# Nanobody variants against a bacterial nucleotidyltransferase domain protein

The starting design was a nanobody (VHH) modelled with its CDR loops across helices and strands of a bacterial polymerase beta nucleotidyltransferase domain-containing protein. Every structure and effect on binding here came from computation, not from an experiment.

Target sequence: MKLNQKTVKKIIKYFSKKPEVAAVYLYGSYARGEARADSDIDLAVLVTDTRKYKGFSIPQVIFSADLEKITGKKVEVQDLTACSVEFAHRVLSEGKLLTSNNEKERVNFQTSIVRKYFDLKPILDEYNYYLAKIIKRGELHVRYPTH

Starting nanobody: QVQLQESGGGLVQPGGSLRLSCAASGFTISEAWMYWVRQAPEKGLEWVSTITAKGGFTYYKDSVKGRFTVSRDNAKNTLYLQMNSLKPEDAAQYYCAKGFNTLYYDLDIDDFLDYRGQGTQVTVSS

A model of the two together, with the target as the first chain:
Amino acid sequence: MKLNQKTVKKIIKYFSKKPEVAAVYLYGSYARGEARADSDIDLAVLVTDTRKYKGFSIPQVIFSADLEKITGKKVEVQDLTACSVEFAHRVLSEGKLLTSNNEKERVNFQTSIVRKYFDLKPILDEYNYYLAKIIKRGELHVRYPTH
Amino acid sequence: QVQLQESGGGLVQPGGSLRLSCAASGFTISEAWMYWVRQAPEKGLEWVSTITAKGGFTYYKDSVKGRFTVSRDNAKNTLYLQMNSLKPEDAAQYYCAKGFNTLYYDLDIDDFLDYRGQGTQVTVSS
């Protein structure tokens, strides 16, 4: 199932008041149309200005808590600037852009991640090839990262 | 109060061109995400094009890419849609709209529009 439009509007309106967040993406099961009624809402945010969050304030934790109150569902928020290139690329390629407060910064970030991913992909493909051969021989148990 | 007024529609032969205009008042067009949407008889509202705030990134429905160009004139507070190589399937009532800053509208664009004009009719006939 997909995320209902009323909930999407609540998320968009929440982030419209957060100029430090350049963009918000929906990813995971809701973005793929595979969600169940009890699925978490998975959001990835591009936080470009952290000056408002001093001391022990962690923006994605604050956003998760606020959005759970607003939506009545579990909401998990990831910060795209703190994630691996592989995860960020997956969000950008498989996710849905829910809102953008700064399209120039969003496009610049997307271009940067695509370039970094392109540079890394031959290395990652070679590593995964040899790792798969090791697993096939039963010499190593490896769980693929989830992000 | 926000007002949007479309103009420039009309009758054109297949392969022809039209330029739609949308005069905006009550807000600054360069600070908003603006949309062109269209509706053919007995069909739902269909997204055509988006131009974002400020720097003006543009996005298009696949079926119009390369044929349509969205733009705006900030001095006139006016949005434009240049339509080239028009096809019979492009015939519709065209609306300009102000909406949410989102690309999540491949399902139900009408729910993400705050304001739209009265529209202008584009007819394509041989």
């Amino acid at each position: 199932m997909k995320l209902n439009q009323k909930t999407v509007k609540k998320i968009i309106k929440y982030f419209s008041k957060k100029p430090e967040v350049a963009a918000v993406y929906l990813y995971g099961s809701y973005a793929r149309g595979e969600a169940r009624a009890d699925s978490d809402i998975d959001l990835a945010v591009l936080v470009t200005d952290t000056r408002k969050y001093k001391g022990f304030s962690i923006p994605q934790v604050i956003f998760s808590a606020d959005l759970e109150k607003i939506t009545g569902k579990k909401v998990e928020v990831q910060d795209l600037t703190a994630c691996s290139v592989e995860f960020a690329h997956r969000v950008l390629s498989e996710g849905k852009l829910l809102t953008s407060n700064n399209e120039k910064e969003r496009v610049n970030f997307q271009t940067s991640i695509v370039r970094k991913y392109f540079d890394l992909k031959p290395i990652l493909d070679e590593y995964n090839y040899y790792l798969a051969k090791i697993i096939k021989r039963g010499e190593l148990h490896v769980r693929y990262p989830t992000h | 109060q926000v007002q949007l007024q479309e103009s420039g529609g009309g009758l054109v032969q297949p392969g022809g061109s039209l330029r739609l205009s949308c005069a905006a008042s009550g807000f600054t067009i360069s600070e908003a995400w603006m949309y062109w949407v269209r509706q053919a008889p007995e069909k739902g509202l269909e997204w055509v094009s988006t131009i974002t705030a400020k720097g003006g990134f543009t996005y298009y429905k696949d079926s119009v890419k390369g044929r349509f160009t969205v733009s705006r004139d900030n001095a006139k507070n006016t949005l434009y849609l240049q339509m080239n190589s028009l096809k019979p399937e492009d015939a519709a009532q065209y609306y300009c709209a102000k909406g949410f800053n989102t690309l999540y509208y491949d399902l139900d664009i009408d729910d993400f529009l705050d304001y739209r004009g009265q529209g202008t009719q584009v007819t394509v006939s041989s």

Numbering is sequential along each chain, without an antibody scheme. The nanobody's W33 (CDR1) and T52, F57 and Y59 (CDR2) gathered around E103 in a target helix. CDR3 residues N101 to Y104 ran along the target strand from K96 to S100, while F100, D111 and F112 met a second target helix carrying Q5, V8, K9 and I12.

Each mutant was made from and compared with the parent sequence, meaning the best design at that point.

## 1. F57→Q and T102→M

Predicted affinity fell sharply with F57→Q in CDR2 and T102→M in CDR3. F57 had rested against target E103, K104 and V107, and T102 had hydrogen-bonded to the backbone of target L97 and L98. The mutant could not be placed reliably, perhaps because it lacked the ring, the hydroxyl or both.

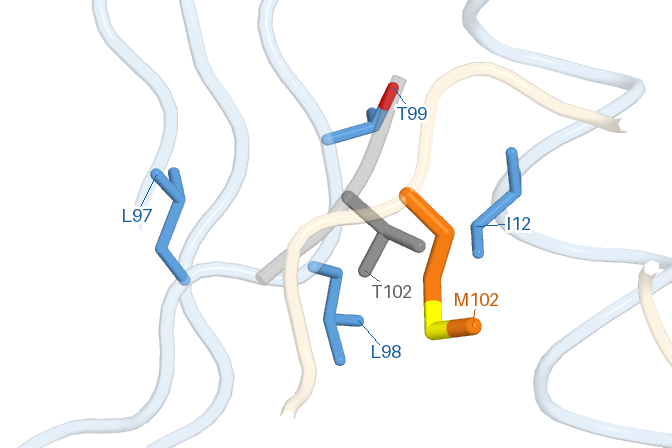
T102→M is shown near target I12, L97, L98 and T99, with the old side chain gray, the new one orange and the target's residues blue. Each close-up shows one of several predicted models, with close polar atoms joined by dashes; a bond that most other predictions lack is treated as absent in the text.

## 2. G55→D and F57→Y

With G55→D and F57→Y in CDR2, predicted binding was improved. Y57 kept the ring's contacts with target E103, K104 and V107, and D55 reached K104 where glycine had made no lasting contact. An acid beside a lysine plausibly helped, although neither change was tested alone. This mutant became the parent sequence.

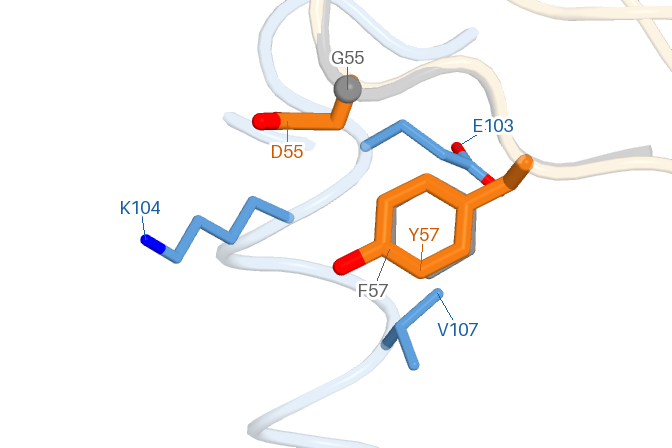
F57→Y and G55→D are shown with target E103, K104 and V107.

## 3. T102→K and F112→V

The CDR3 pair T102→K and F112→V was computed to be strongly unfavorable. No dependable binding position emerged. Lysine probably could not reproduce threonine's short-range bonds to the target strand, and valine may have been too small to replace F112 against target Q5, V8, K9 and I12.

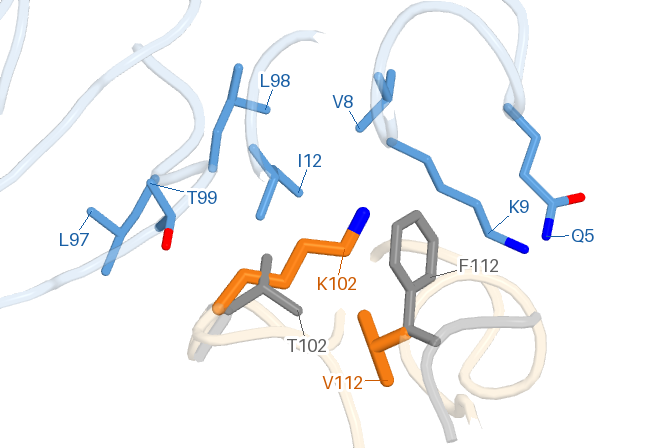
T102→K and F112→V appear with target Q5, V8, K9, I12 and L97 to T99.

## 4. Y57→W and N101→S

Combining Y57→W with N101→S gave what was expected to be a much weaker binder. S101 preserved asparagine's hydrogen bonds to target T99 and S100. W57 still touched target E103 and V107, but both it and D55 lost K104. The larger ring may have fitted poorly, though a cost from serine could not be excluded.

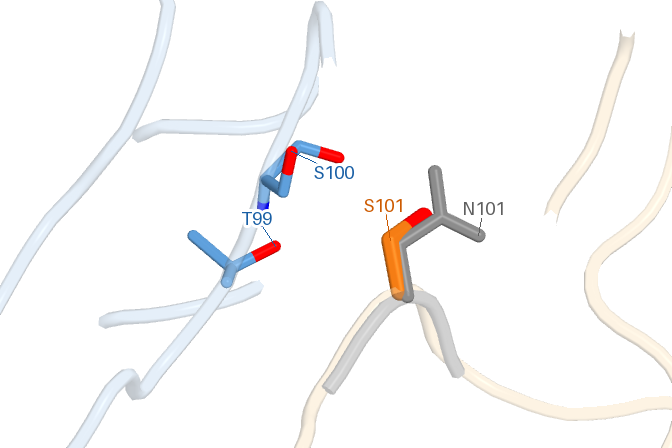
N101→S is shown beside target T99 and S100.

## 5. Y57→R

Y57→R alone greatly reduced predicted binding. Arginine kept target E103 and V107 but lost K104. Although it might seem a natural partner for E103, no salt bridge appeared. This surface probably suited a flat, neutral ring better than a flexible positive side chain next to a lysine.

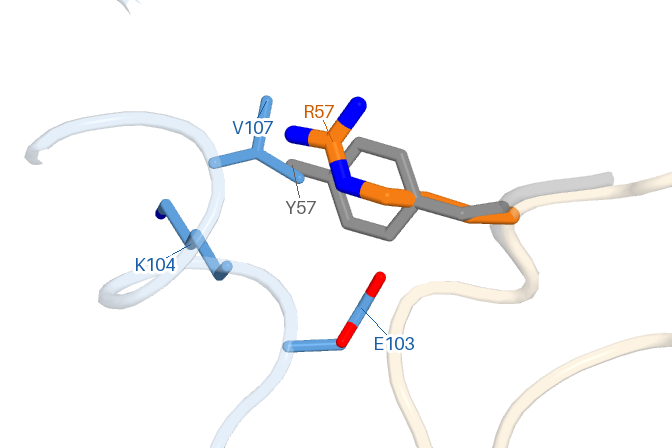
Y57→R is shown with target E103, K104 and V107.

## 6. Y57→N and F112→Q

Y57→N together with F112→Q caused a steep fall in predicted affinity. The two rings had covered separate target helices, around V107 and V8 respectively, and with amides in their place the docking became uncertain. Losing nonpolar surface at both patches was a likely cause.

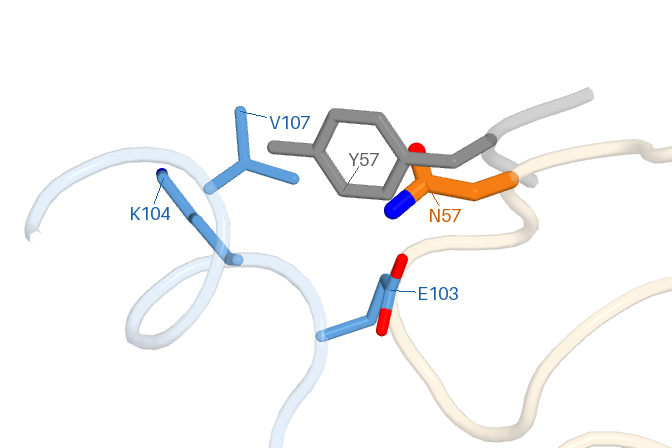
Y57→N appears beside target E103, K104 and V107.

## 7. Y59→G and F100→L

The mutant carrying Y59→G and F100→L was expected to bind far more weakly. Y59 had hydrogen-bonded to target E103 and R106, and F100 had lain against target K9 and I12. Glycine removed the bonding side chain, while leucine stayed hydrophobic but altered the shape. Without a trustworthy complex, their effects could not be separated.

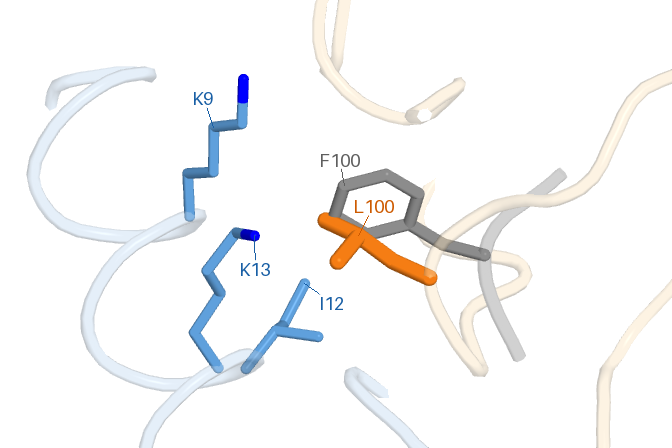
F100→L is shown near target K9, I12 and K13.

## 8. L103→F and Y104→H

Predicted binding was reduced by L103→F and Y104→H in CDR3. F103 sat against target L97, as leucine had. H104 kept target K96 but gave up tyrosine's contacts with V8 and L98, and the nanobody's T102 lost its bond to the L98 backbone. The smaller, more polar histidine may have underfilled this hydrophobic spot.

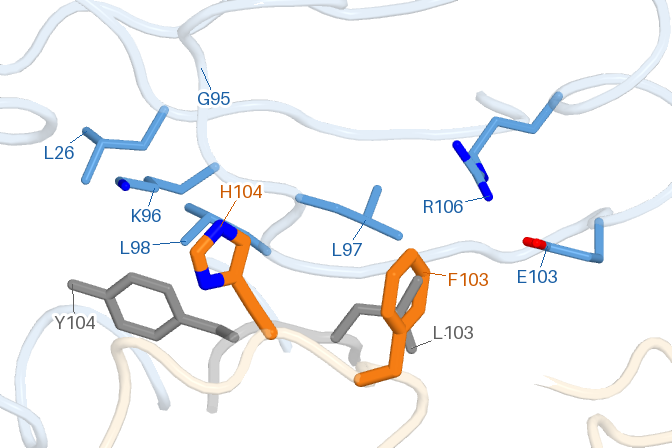
Y104→H and L103→F are shown with target L26, G95 to L98, E103 and R106.

## 9. T52→N and N101→H

T52→N with N101→H was computed to be highly unfavorable. T52 had touched target E103, and N101 had bonded to target T99 and S100. The mutant found no convincing fit. Histidine may have crowded the closely paired backbones, but the CDR2 change could also have contributed.

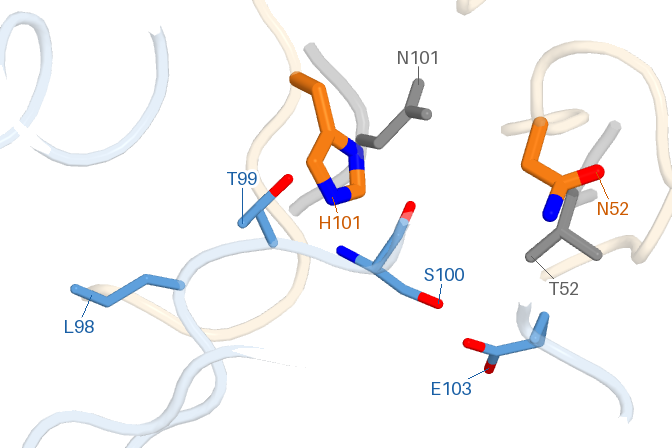
N101→H and T52→N appear with target L98, T99, S100 and E103.

## 10. Y104→K and L107→S

Predicted affinity fell with Y104→K and L107→S in CDR3. Where tyrosine had nestled against target V8, K96 and L98, lysine only grazed K96 and L97. Serine lost leucine's contact with target Q5, and the nanobody's D55 slipped off target K104. As with histidine, the result suggested that nanobody position 104 benefited from a large, mostly nonpolar side chain.

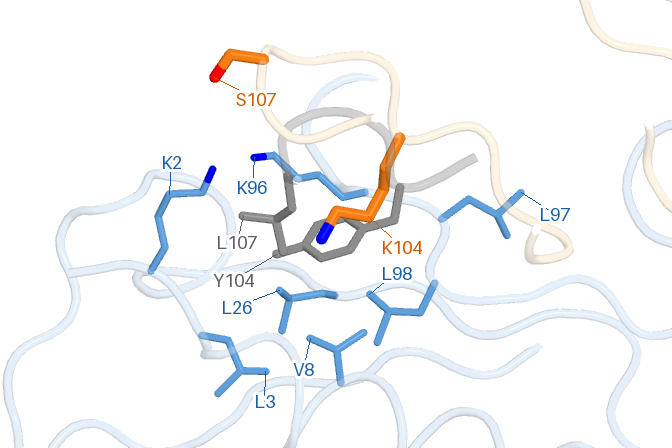
Y104→K and L107→S are shown with target K2, L3, V8, L26 and K96 to L98.

## 11. Y57→D and D111→T

A much weaker binder was predicted from Y57→D and D111→T. Its placement on the target was unresolved. Aspartate removed the ring at 57 and may have repelled target E103. D111 had touched target Q5 and bonded to K9 through its own backbone, a bond threonine could in principle have kept.

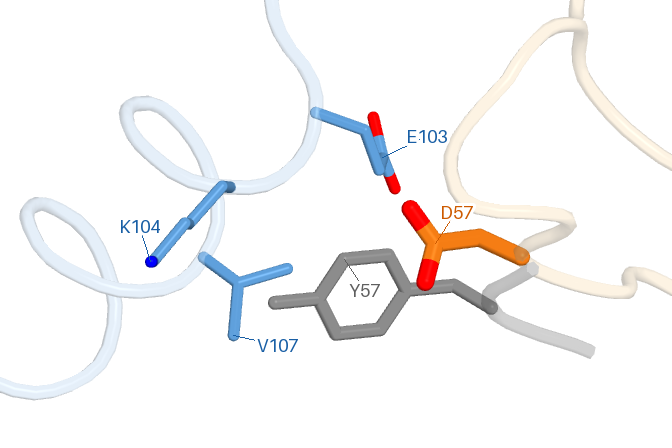
Y57→D is shown against target E103, K104 and V107.

## 12. Y57→E and T102→W

Y57→E plus T102→W sharply reduced predicted binding, and no reliable complex was obtained. Glutamate replaced the ring with an acid near target E103, while tryptophan put bulk where a small hydroxyl had met the backbone of target L97 and L98. Either could have disrupted the fit.

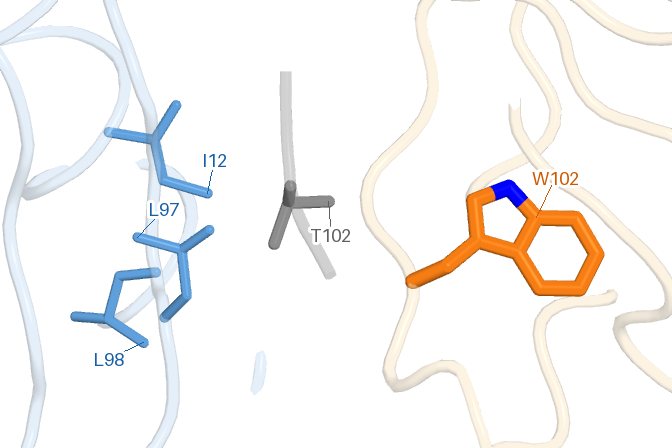
T102→W is shown near target I12, L97 and L98, with the mutant laid onto the parent's pose.

## 13. W33→N

On its own, W33→N in CDR1 was computed to be very unfavorable. Tryptophan had lain against target S100 and E103, and without it the nanobody had no well-defined position. The broad indole probably supplied packing, and perhaps support for neighboring loops, that a small amide could not.

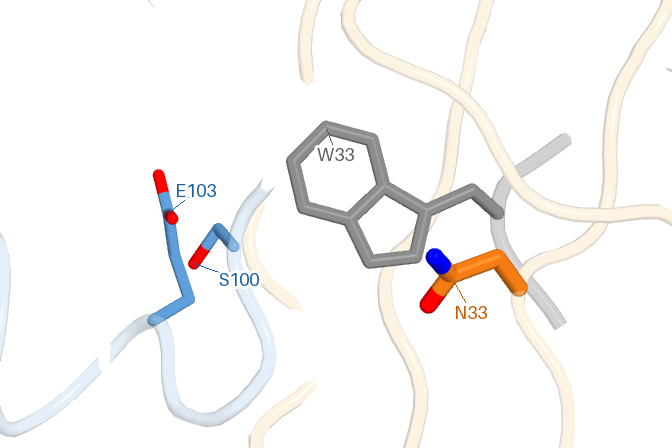
W33→N appears with target S100 and E103.

## 14. N101→G and F112→N

With N101→G and F112→N, predicted affinity dropped heavily. G101 lost the hydrogen bonds to target T99 and S100 and only brushed L98. N112 skimmed target Q5, leaving the rest of phenylalanine's helical patch. The nanobody's L103 and Y104 also lost target L97 and V8 respectively, while D55 traded packing against target K104 for a bond to its backbone. Such scattered effects suggested a general loosening of CDR3.

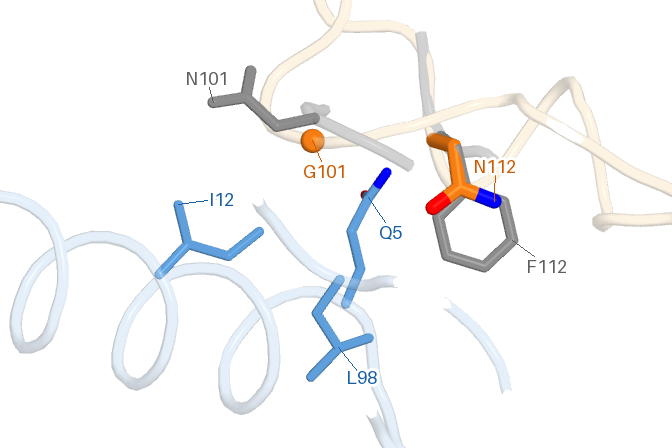
F112→N and N101→G are shown with target Q5, I12 and L98, with the parent laid onto the mutant's pose.

## 15. D108→P

Predicted affinity rose with D108→P in CDR3. Proline made no persistent target contact, giving up D108's backbone hydrogen bond to target Q5. Elsewhere, the nanobody's D106 gained contact with target K96, and T102 lost its bond to target L97. These contacts did not clearly explain the gain; proline may have stiffened the loop in a useful shape. The change joined the parent sequence.

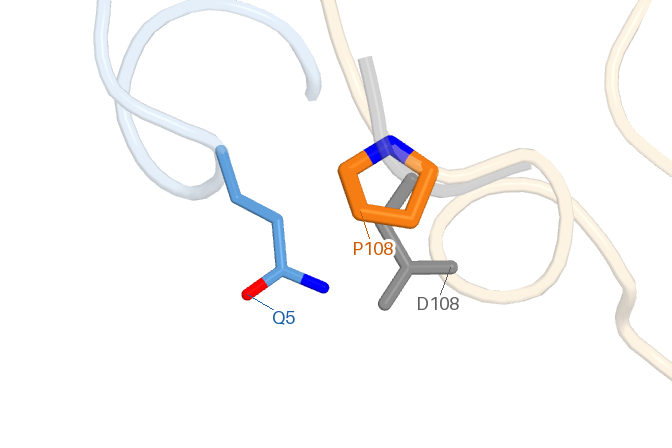
D108→P is shown near target Q5.

## 16. Y105→P and D110→E

Y105→P and D110→E in CDR3 produced what was expected to be a stronger binder. P105 settled against target K96, whereas tyrosine had had no stable partner. Neither acid at 110 engaged the target consistently. Added packing and loop rigidity were plausible reasons, but proline's share was not isolated. Both changes were carried forward.

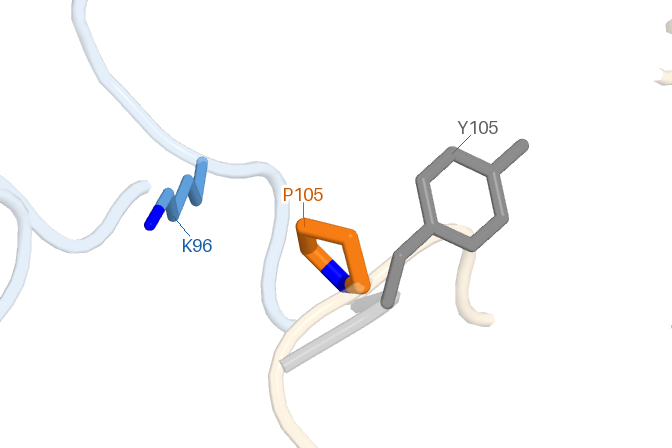
Y105→P is shown beside target K96.

## 17. F100→Y

F100→Y left predicted binding essentially unchanged. Both rings lay against target K9 and I12, so the hydroxyl apparently added little. The parent sequence kept F100.

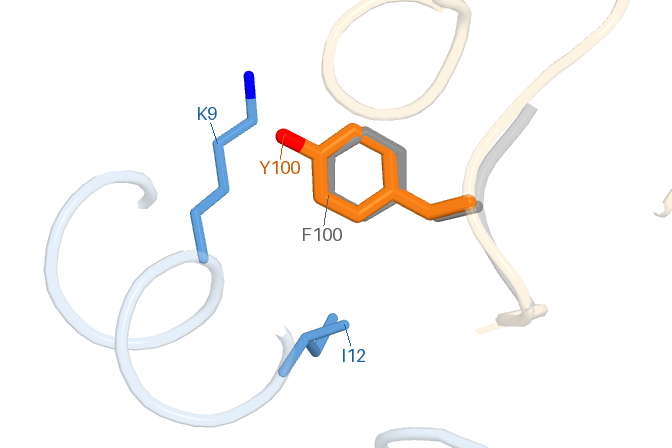
F100→Y appears with target K9 and I12.

## The best design and what the target wants

The best design was mutant 16, carrying G55→D, F57→Y, Y105→P, D108→P and D110→E. Its predicted binding was greatly improved over the start, and its interface was modelled with confidence.

Final nanobody: QVQLQESGGGLVQPGGSLRLSCAASGFTISEAWMYWVRQAPEKGLEWVSTITAKDGYTYYKDSVKGRFTVSRDNAKNTLYLQMNSLKPEDAAQYYCAKGFNTLYPDLPIEDFLDYRGQGTQVTVSS

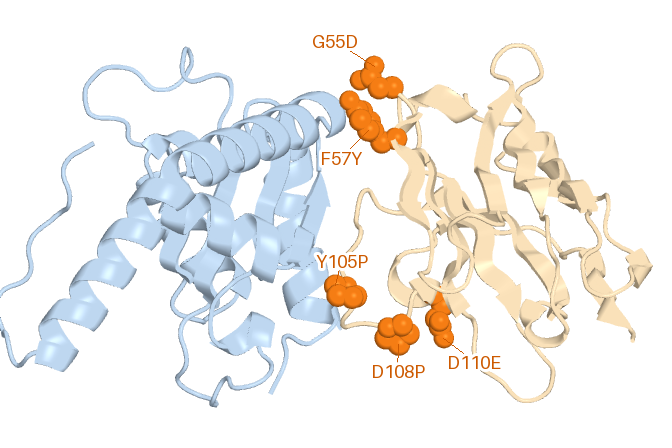
The whole complex is shown with the target pale blue, the nanobody pale orange and side chains that differ from the start as orange spheres.

Around target E103, K104 and V107, the predictions favored nanobody aromatics: W33, Y57 and the hydrogen-bonding Y59, with T52 alongside and D55 next to the lysine. Positions 33 and 57 had the clearest evidence, since single changes at each were very costly.

Along the target strand, they favored compact polar residues at nanobody 101 and 102 for bonding to the backbone, and Y104 to cover target V8, L26 and L98. On the other helix, they favored keeping F112 and accepted either F or Y at 100. The preferred CDR3 also held prolines at 105 and 108, with D106 forming salt bridges to target K2 and K96.

The predictions argued against replacing interface aromatics with small or charged residues, and against long or bulky side chains at 102, although much of that evidence came from paired changes.